Q: What surface of the target does this binder cover?

A: It covers strands and loops where exposed hydrophobic side chains lie among lysines and arginines. The target is a peptidase S26 domain-containing protein from an Actinomycetes bacterium.

Q: The target sequence is: MYVRLHCVRLFSTVNVEGPSMAPTFIPGDQLYVRWFSRKGAKASALAVNSIVILERDEQPGVFYIKRITQIAAEGIWVKSDNPKGTDSTTWGWLPPHAVKAKYLFRTKKAPRD

The starting minibinder, 88 residues long, is: QNASDYSPEEKEEIVREILIRNYEYLVKFIAKNPDDVPVEDAAEIIKREADEILEEYLESQDDEYFEELLEDDEAVKKAAEELDKQDV

Folding the sequences together gives this model.
Amino acid sequence: MYVRLHCVRLFSTVNVEGPSMAPTFIPGDQLYVRWFSRKGAKASALAVNSIVILERDEQPGVFYIKRITQIAAEGIWVKSDNPKGTDSTTWGWLPPHAVKAKYLFRTKKAPRD
Amino acid sequence: QNASDYSPEEKEEIVREILIRNYEYLVKFIAKNPDDVPVEDAAEIIKREADEILEEYLESQDDEYFEELLEDDEAVKKAAEELDKQDV
């Protein structure tokens, strides 16, 4: 699990806990995110290159941070910024409702060195 | 409170107020917790997001989403009280 989730807030901070978005985000970074409705996002609210928080239907309660690289009729295609991360190369297309939040900006930058 | 207590016009007005309150809290929070993003740039991002949220609500007029926004507003009021304690 790469973030701690509080589903009742429209905006919140989340802590980066895993390496899948390195070097863009590393563990200890704190991000500000906007949450969508509990039903999840609609495709019209999503954009290529945005960083999002995902919950897959196959793994309820497990949240990931990924980058949207494609939006198409099939859904969204997501990638880890870390080449070793698990993403759509394993999962395939995701439905837009899998997107639960989008990244806005970083509120705390963990030491890189 | 629930969505059936309000007319559509009242709900829109309430959502606008909720989003203004969110914006005011978030700008205060960022000003007290600076990082790599200038406060001015963060404020612009948040205002754009608030406008997008309003558009999403108005397009759907989803009562479940309205009630989610009311729940968030209570959390924001609480968070704003806690943030104001840091000024003392």

How do they meet?

A: Binder helices 1 and 2 lie over target Phe11 and Phe105, while helix 3 reaches the target loops around Leu10 and Ser37. All structures and outcomes here are computed, and none is confirmed by experiment.

Q: Each candidate is compared with the best so far, the parent sequence. What does Tyr65Ser/Leu69Ala do? In helix 3, Tyr65 rests on target Ser37 and Leu69 on target Leu10.

A: The modelled interaction gets weaker. Ser65 only grazes Ser37, and Ala69 has no stable partner. The smaller side chains probably leave these loops less well covered.

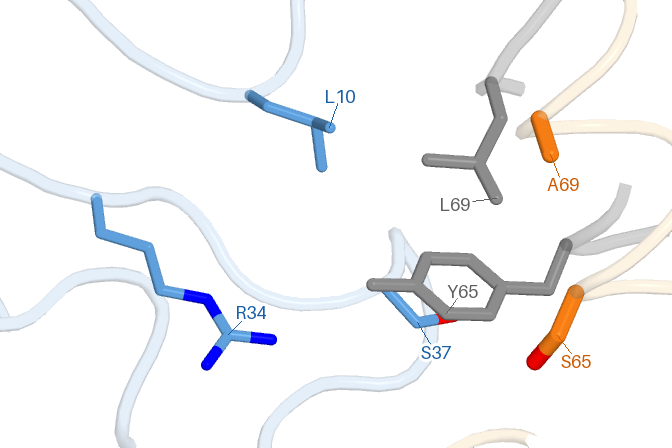
Tyr65Ser/Leu69Ala near target Leu10, Arg34 and Ser37, with old side chains gray, new ones orange and target residues blue. Only one of the repeated predictions is pictured each time, with dashes for its possible hydrogen bonds; the description keeps to bonds found in a majority of the models.

Q: And Glu68Asp/Glu81Asp, also in helix 3? Glu68 hydrogen-bonds to target Ser37 and the Arg38 backbone, while Glu81 is off the interface.

A: The pair is predicted to be neutral, so the parent sequence stays. Asp68 trades those hydrogen bonds for a salt bridge with Arg38, which may compensate.

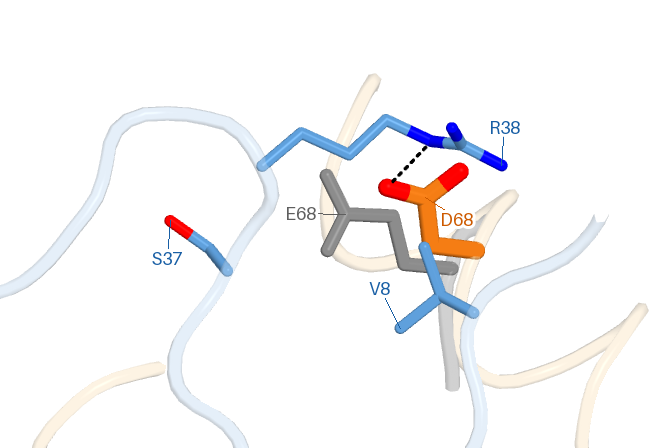
Glu68Asp beside target Val8, Ser37 and Arg38.

Q: What about Glu49Lys/Ile53Ala in helix 2? Glu49 forms salt bridges with target Arg34 and Lys102, and Ile53 lies against target Leu10, Phe11 and Arg34.

A: This is a far poorer predicted binder. Lys49 loses both bridges and puts a positive charge near Lys102, while Ala53 touches only Arg34. Repulsion and lost hydrophobic packing could both contribute.

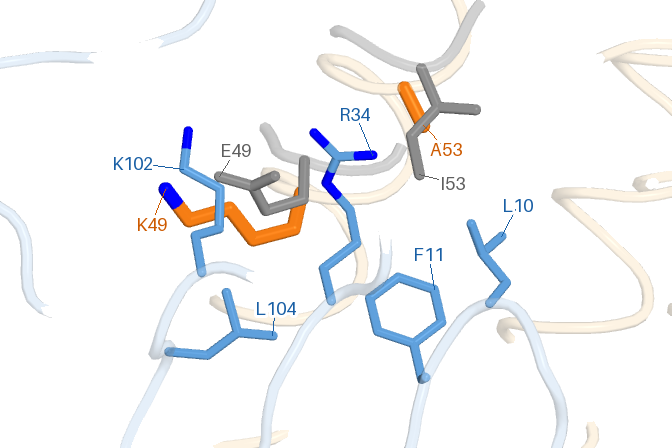
Glu49Lys/Ile53Ala among target Leu10, Phe11, Arg34, Lys102 and Leu104.

Q: How does Asp72Ala fare? This helix 3 aspartate contacts target Arg9 and Leu10 and hydrogen-bonds to the Leu10 backbone.

A: The calculation favors it, and it becomes the parent sequence. Ala72 keeps both contacts without the hydrogen bond. Perhaps stripping water from a carboxylate beside leucine costs more than that bond returns.

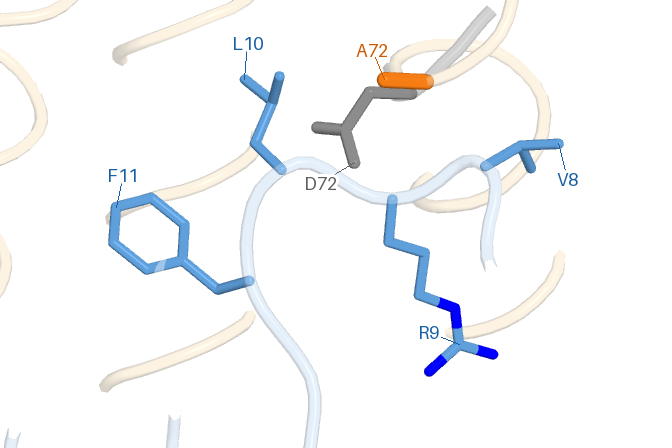
Asp72Ala beside target Val8, Arg9, Leu10 and Phe11.

Q: What of Asp62Glu/Tyr65Leu/Ala75Met? Loop residue Asp62 pairs with target Lys39, Tyr65 meets target Ser37, and Ala75 in helix 3 skims target Arg9.

A: It is predicted to be strongly deleterious. Met75 reaches target Val8 and Arg9, but Glu62 hardly meets Lys39, Leu65 loses contact, and binder Glu68 loses its bond to Ser37. The new packing apparently cannot offset these losses.

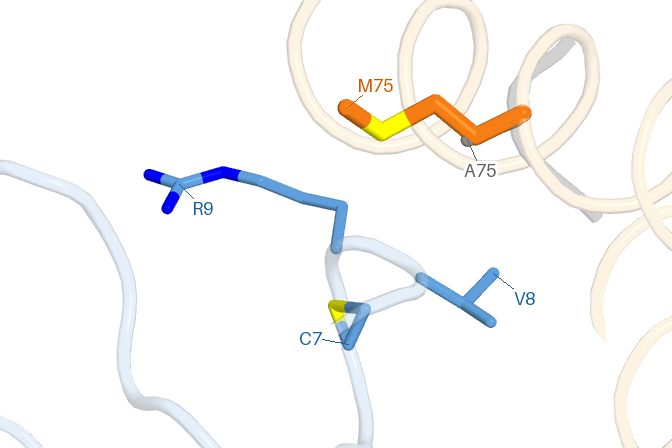
Ala75Met near target Cys7, Val8 and Arg9.

Q: And Glu52Phe/Glu56Ala/Glu68Asp? In helix 2, Glu52 pairs with target Lys102 and Glu56 with target Arg34, while Glu68 holds target Ser37 and Arg38.

A: The modelled interaction gets much weaker. Both helix 2 salt bridges vanish, and Asp68 is left with a bridge to Arg38. Removing two acids together from this basic surface is a plausible cause.

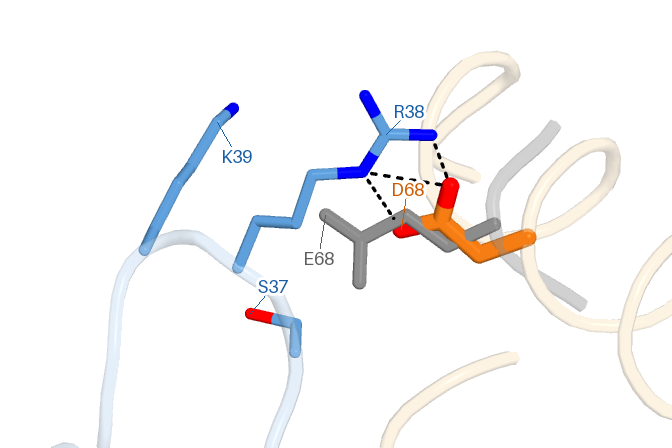
Glu68Asp near target Ser37, Arg38 and Lys39.

Q: What happens with Glu68Asp/Ala72Met? Glu68 has those same partners, and Ala72 sits against target Arg9 and Leu10.

A: The calculation strongly disfavors it. Asp68 again bridges to target Arg38, Met72 keeps only Leu10, and binder Glu64 loses target Lys39. Since Glu68Asp appears in an earlier neutral candidate, methionine's bulk is suspect, though it is not tested alone.

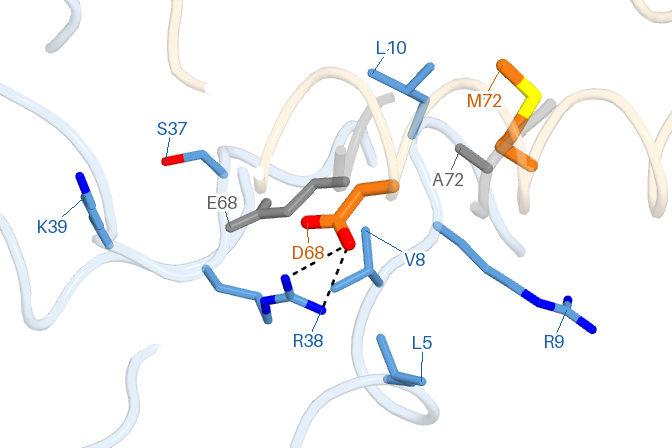
Glu68Asp/Ala72Met with target Leu5, Val8, Arg9, Leu10, Ser37, Arg38 and Lys39.

Q: How about Glu64Val/Glu68Ala? Glu64 in helix 3 pairs with target Lys39, next to Glu68's hydrogen bonds with Ser37 and Arg38.

A: It is far inferior by the score. The binder shifts on the target, leaving Val64 without a partner and Ala68 against target Val8, and binder Glu71 loses its bridge to Arg38. The two glutamates likely help position helix 3.

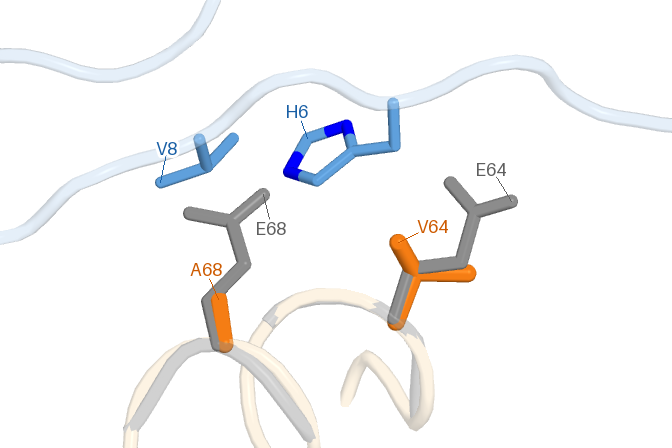
Glu64Val/Glu68Ala near target His6 and Val8, with the old binder laid onto the new pose.

Q: What does Tyr65Asn do alone, where the ring leans on target Ser37?

A: Predicted binding weakens. Asn65 scarcely reaches Ser37, and binder Glu68 loses its hydrogen bond there. Serine, leucine and asparagine all fail to keep the packing, suggesting that the large ring supplies the necessary reach.

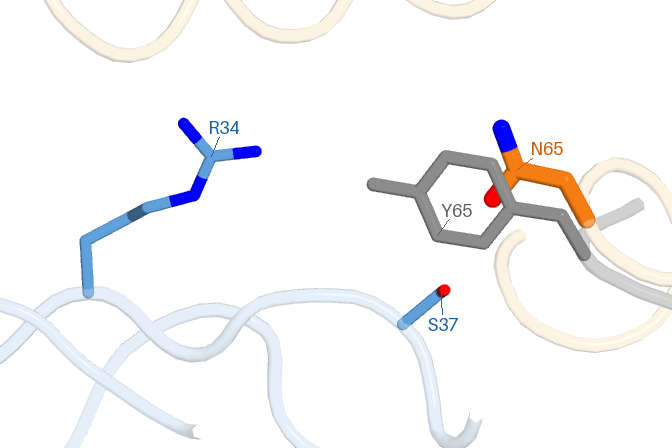
Tyr65Asn beside target Arg34 and Ser37.

Q: And Glu52Arg, at the salt bridge with target Lys102?

A: The score is essentially unchanged, and the mutation is not kept. Arg52 places like charge near Lys102, so this bridge seems dispensable by itself, perhaps because binder Glu49 still pairs with that lysine.

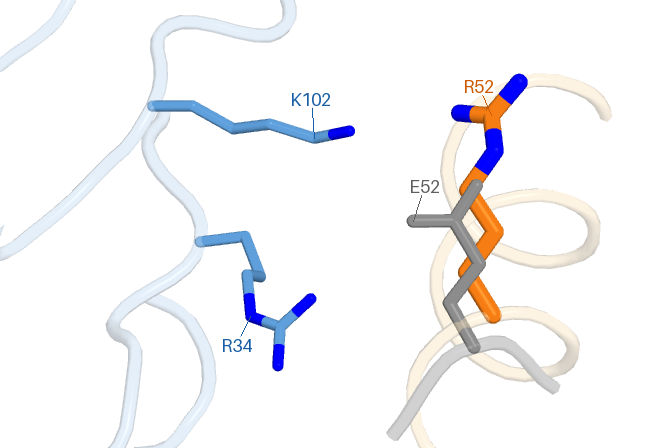
Glu52Arg near target Arg34 and Lys102.

Q: What about Glu56Trp, at the salt bridge with target Arg34?

A: It is predicted to be neutral, leaving the parent sequence in place. Trp56 lies against target Lys42, while binder Glu52 picks up a bridge to Arg34, possibly covering the loss.

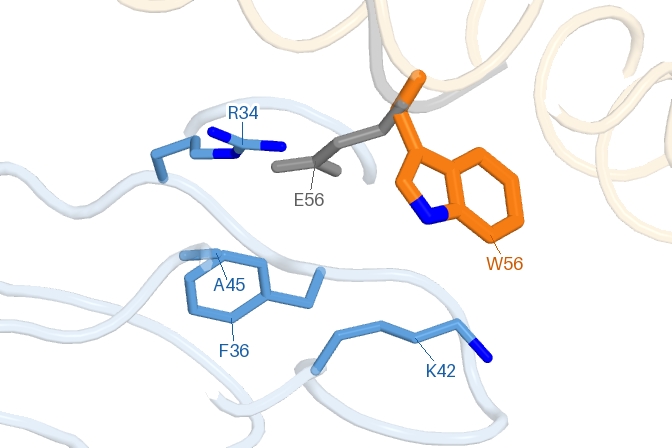
Glu56Trp among target Arg34, Phe36, Lys42 and Ala45.

Q: How does Asn22Trp/Glu49Tyr/Glu52Asn fare? Asn22 in helix 1 brushes target Leu10 and Phe11. Both glutamates pair with target Lys102, and Glu49 also with Arg34.

A: The result is a much poorer predicted binder. Trp22 settles on Leu10 and Phe11, and Tyr49 hydrogen-bonds to Lys102, but Asn52 makes no lasting contact. Aromatic packing seems a poor substitute for the lost charge pairs.

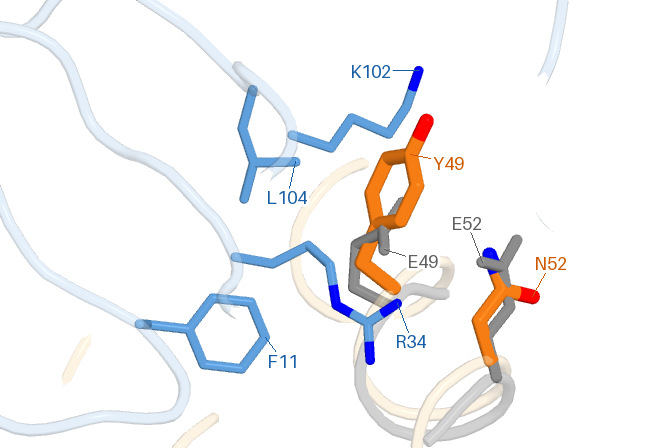
Glu49Tyr/Glu52Asn with target Phe11, Arg34, Lys102 and Leu104.

Q: And Ile46Met/Glu49Tyr? Ile46 in helix 2 touches target Phe11 and Phe105, a turn from Glu49's salt bridges.

A: This candidate is heavily disfavored by the calculation. Met46 exchanges Phe105 for target Tyr32, and Tyr49 packs without forming bridges. Every candidate replacing Glu49 falls far behind, which points to its charge, although each carries other mutations.

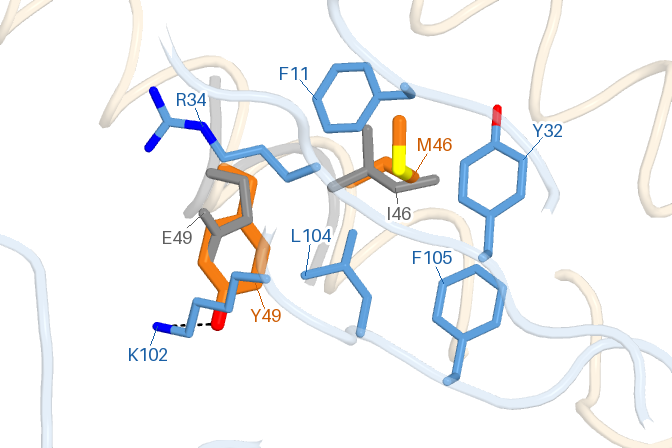
Ile46Met/Glu49Tyr with target Phe11, Tyr32, Arg34, Lys102, Leu104 and Phe105.

Q: What of Pro34Ala/Ala50Leu? Binder Pro34, in a loop, has no regular partner, and Ala50 in helix 2 just reaches target Phe11.

A: The modelled interaction gets stronger, and both mutations join the parent sequence. Leu50 packs against Phe11, Ala34 meets target Thr107, and binder Asp35 forms a backbone-to-backbone hydrogen bond with Thr107. Fuller hydrophobic packing, a more adaptable loop, or both may be responsible.

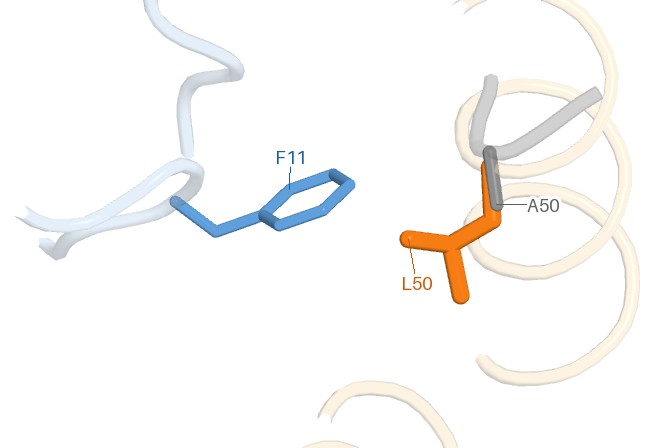
Ala50Leu beside target Phe11.

Q: What does Leu50Val/Glu68Tyr do, with Leu50 on target Phe11 and Glu68 bonded to target Ser37 and Arg38?

A: It is inferior by the score. Val50 still touches Phe11, and Tyr68 spreads onto target Val8, Leu10 and Phe36, bonding to the Arg9 and Phe36 backbones instead. These ample contacts do not readily explain the decline.

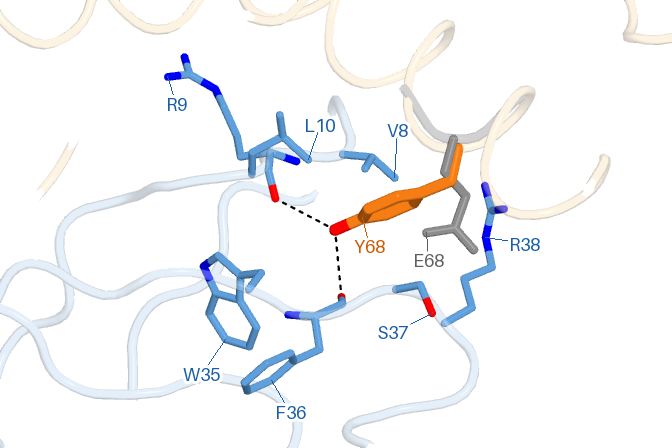
Glu68Tyr among target Val8, Arg9, Leu10, Trp35, Phe36, Ser37 and Arg38.

Q: And Val37Ala/Ala42Glu/Glu56Leu? Loop residue Val37 and Ala42 in helix 2 both contact target Phe105, while Glu56 pairs with target Arg34.

A: The combination is predicted to be deleterious. Ala37 lets go of Phe105, Glu42 sets a charge against the ring, and Leu56 only grazes Arg34. Binder Asp36 also loses its bridge to target Arg106. A less hydrophobic cover for Phe105 may be part of the cost.

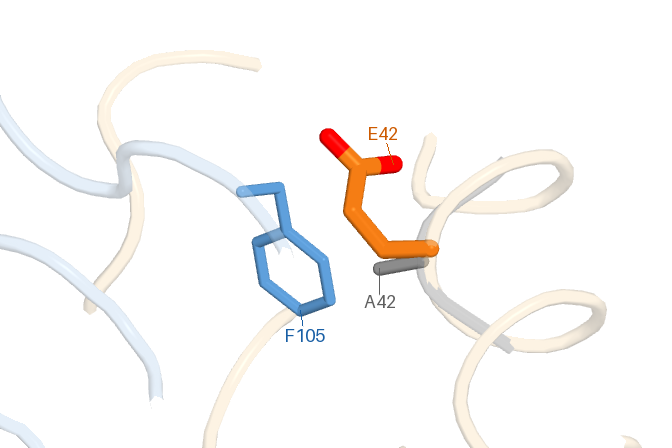
Ala42Glu beside target Phe105.

Q: How about Ile53Gln, where isoleucine meets target Leu10, Phe11 and Arg34?

A: That gives a poorer predicted binder. Gln53 retains only Arg34, presumably because a polar amide suits the two hydrophobic neighbors less well.

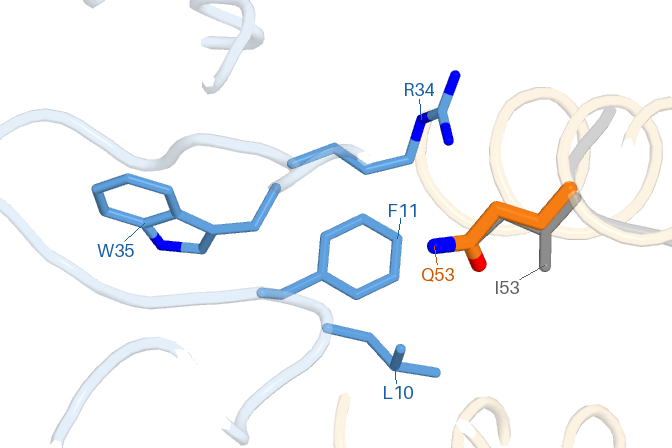
Ile53Gln near target Leu10, Phe11, Arg34 and Trp35.

Q: What happens with Leu26Asn/Asp35Ser/Pro38Asp? Leu26 in helix 1 rests on target Phe11 and Tyr32. In the loop, Asp35 has its backbone bond to target Thr107, and Pro38 has no consistent contact.

A: It is predicted to be beneficial and becomes the parent sequence. Asn26 stays on Phe11 and hydrogen-bonds to Tyr32, Ser35 keeps the backbone bond, and Asp38 remains unpartnered. The new hydrogen bond may help, but no candidate separates these mutations.

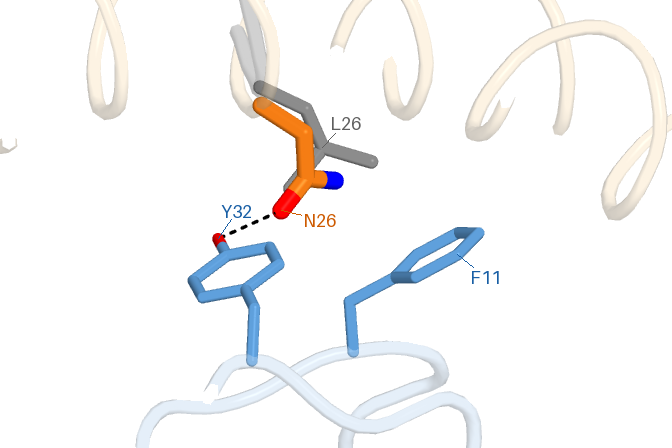
Leu26Asn beside target Phe11 and Tyr32.

Q: Which design ranks highest overall?

A: The one carrying Leu26Asn/Pro34Ala/Asp35Ser/Pro38Asp/Ala50Leu/Asp72Ala. It is a far better predicted binder than the start, and its interface is modelled with confidence.

Its sequence is: QNASDYSPEEKEEIVREILIRNYEYNVKFIAKNASDVDVEDAAEIIKRELDEILEEYLESQDDEYFEELLEADEAVKKAAEELDKQDV

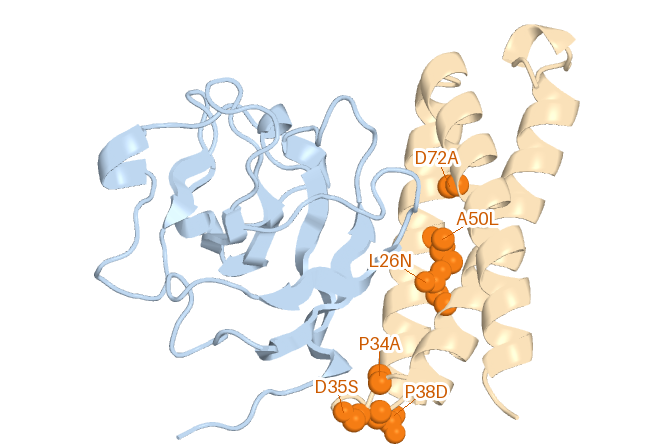
The whole final complex, with the target pale blue, the binder pale orange and side chains that differ from the start as orange spheres.

Q: What does this target want from a binder?

A: The predictions favor hydrophobic packing interspersed with acids. Binder Ile30, Val37, Ala42, Ile45 and Ile46 cover target Phe105, binder Leu50 covers target Phe11, and binder Ile53, Leu69 and a small Ala72 meet target Leu10. Among the binder's acids, Glu49 appears central, pairing with target Arg34 and Lys102, while Glu64 and Glu68, with the ring of Tyr65, hold the target loop from Ser37 to Lys39. The favored design also offers Asn26 to target Tyr32 and a loop backbone to target Thr107.

Binder positions 52 and 56 each tolerate the single mutation tried there. The calculation disfavors a polar glutamine at 53 and smaller side chains at 65, along with combinations that replace Glu49, remove neighboring acids together, enlarge Ala72 or put charge against target Phe105.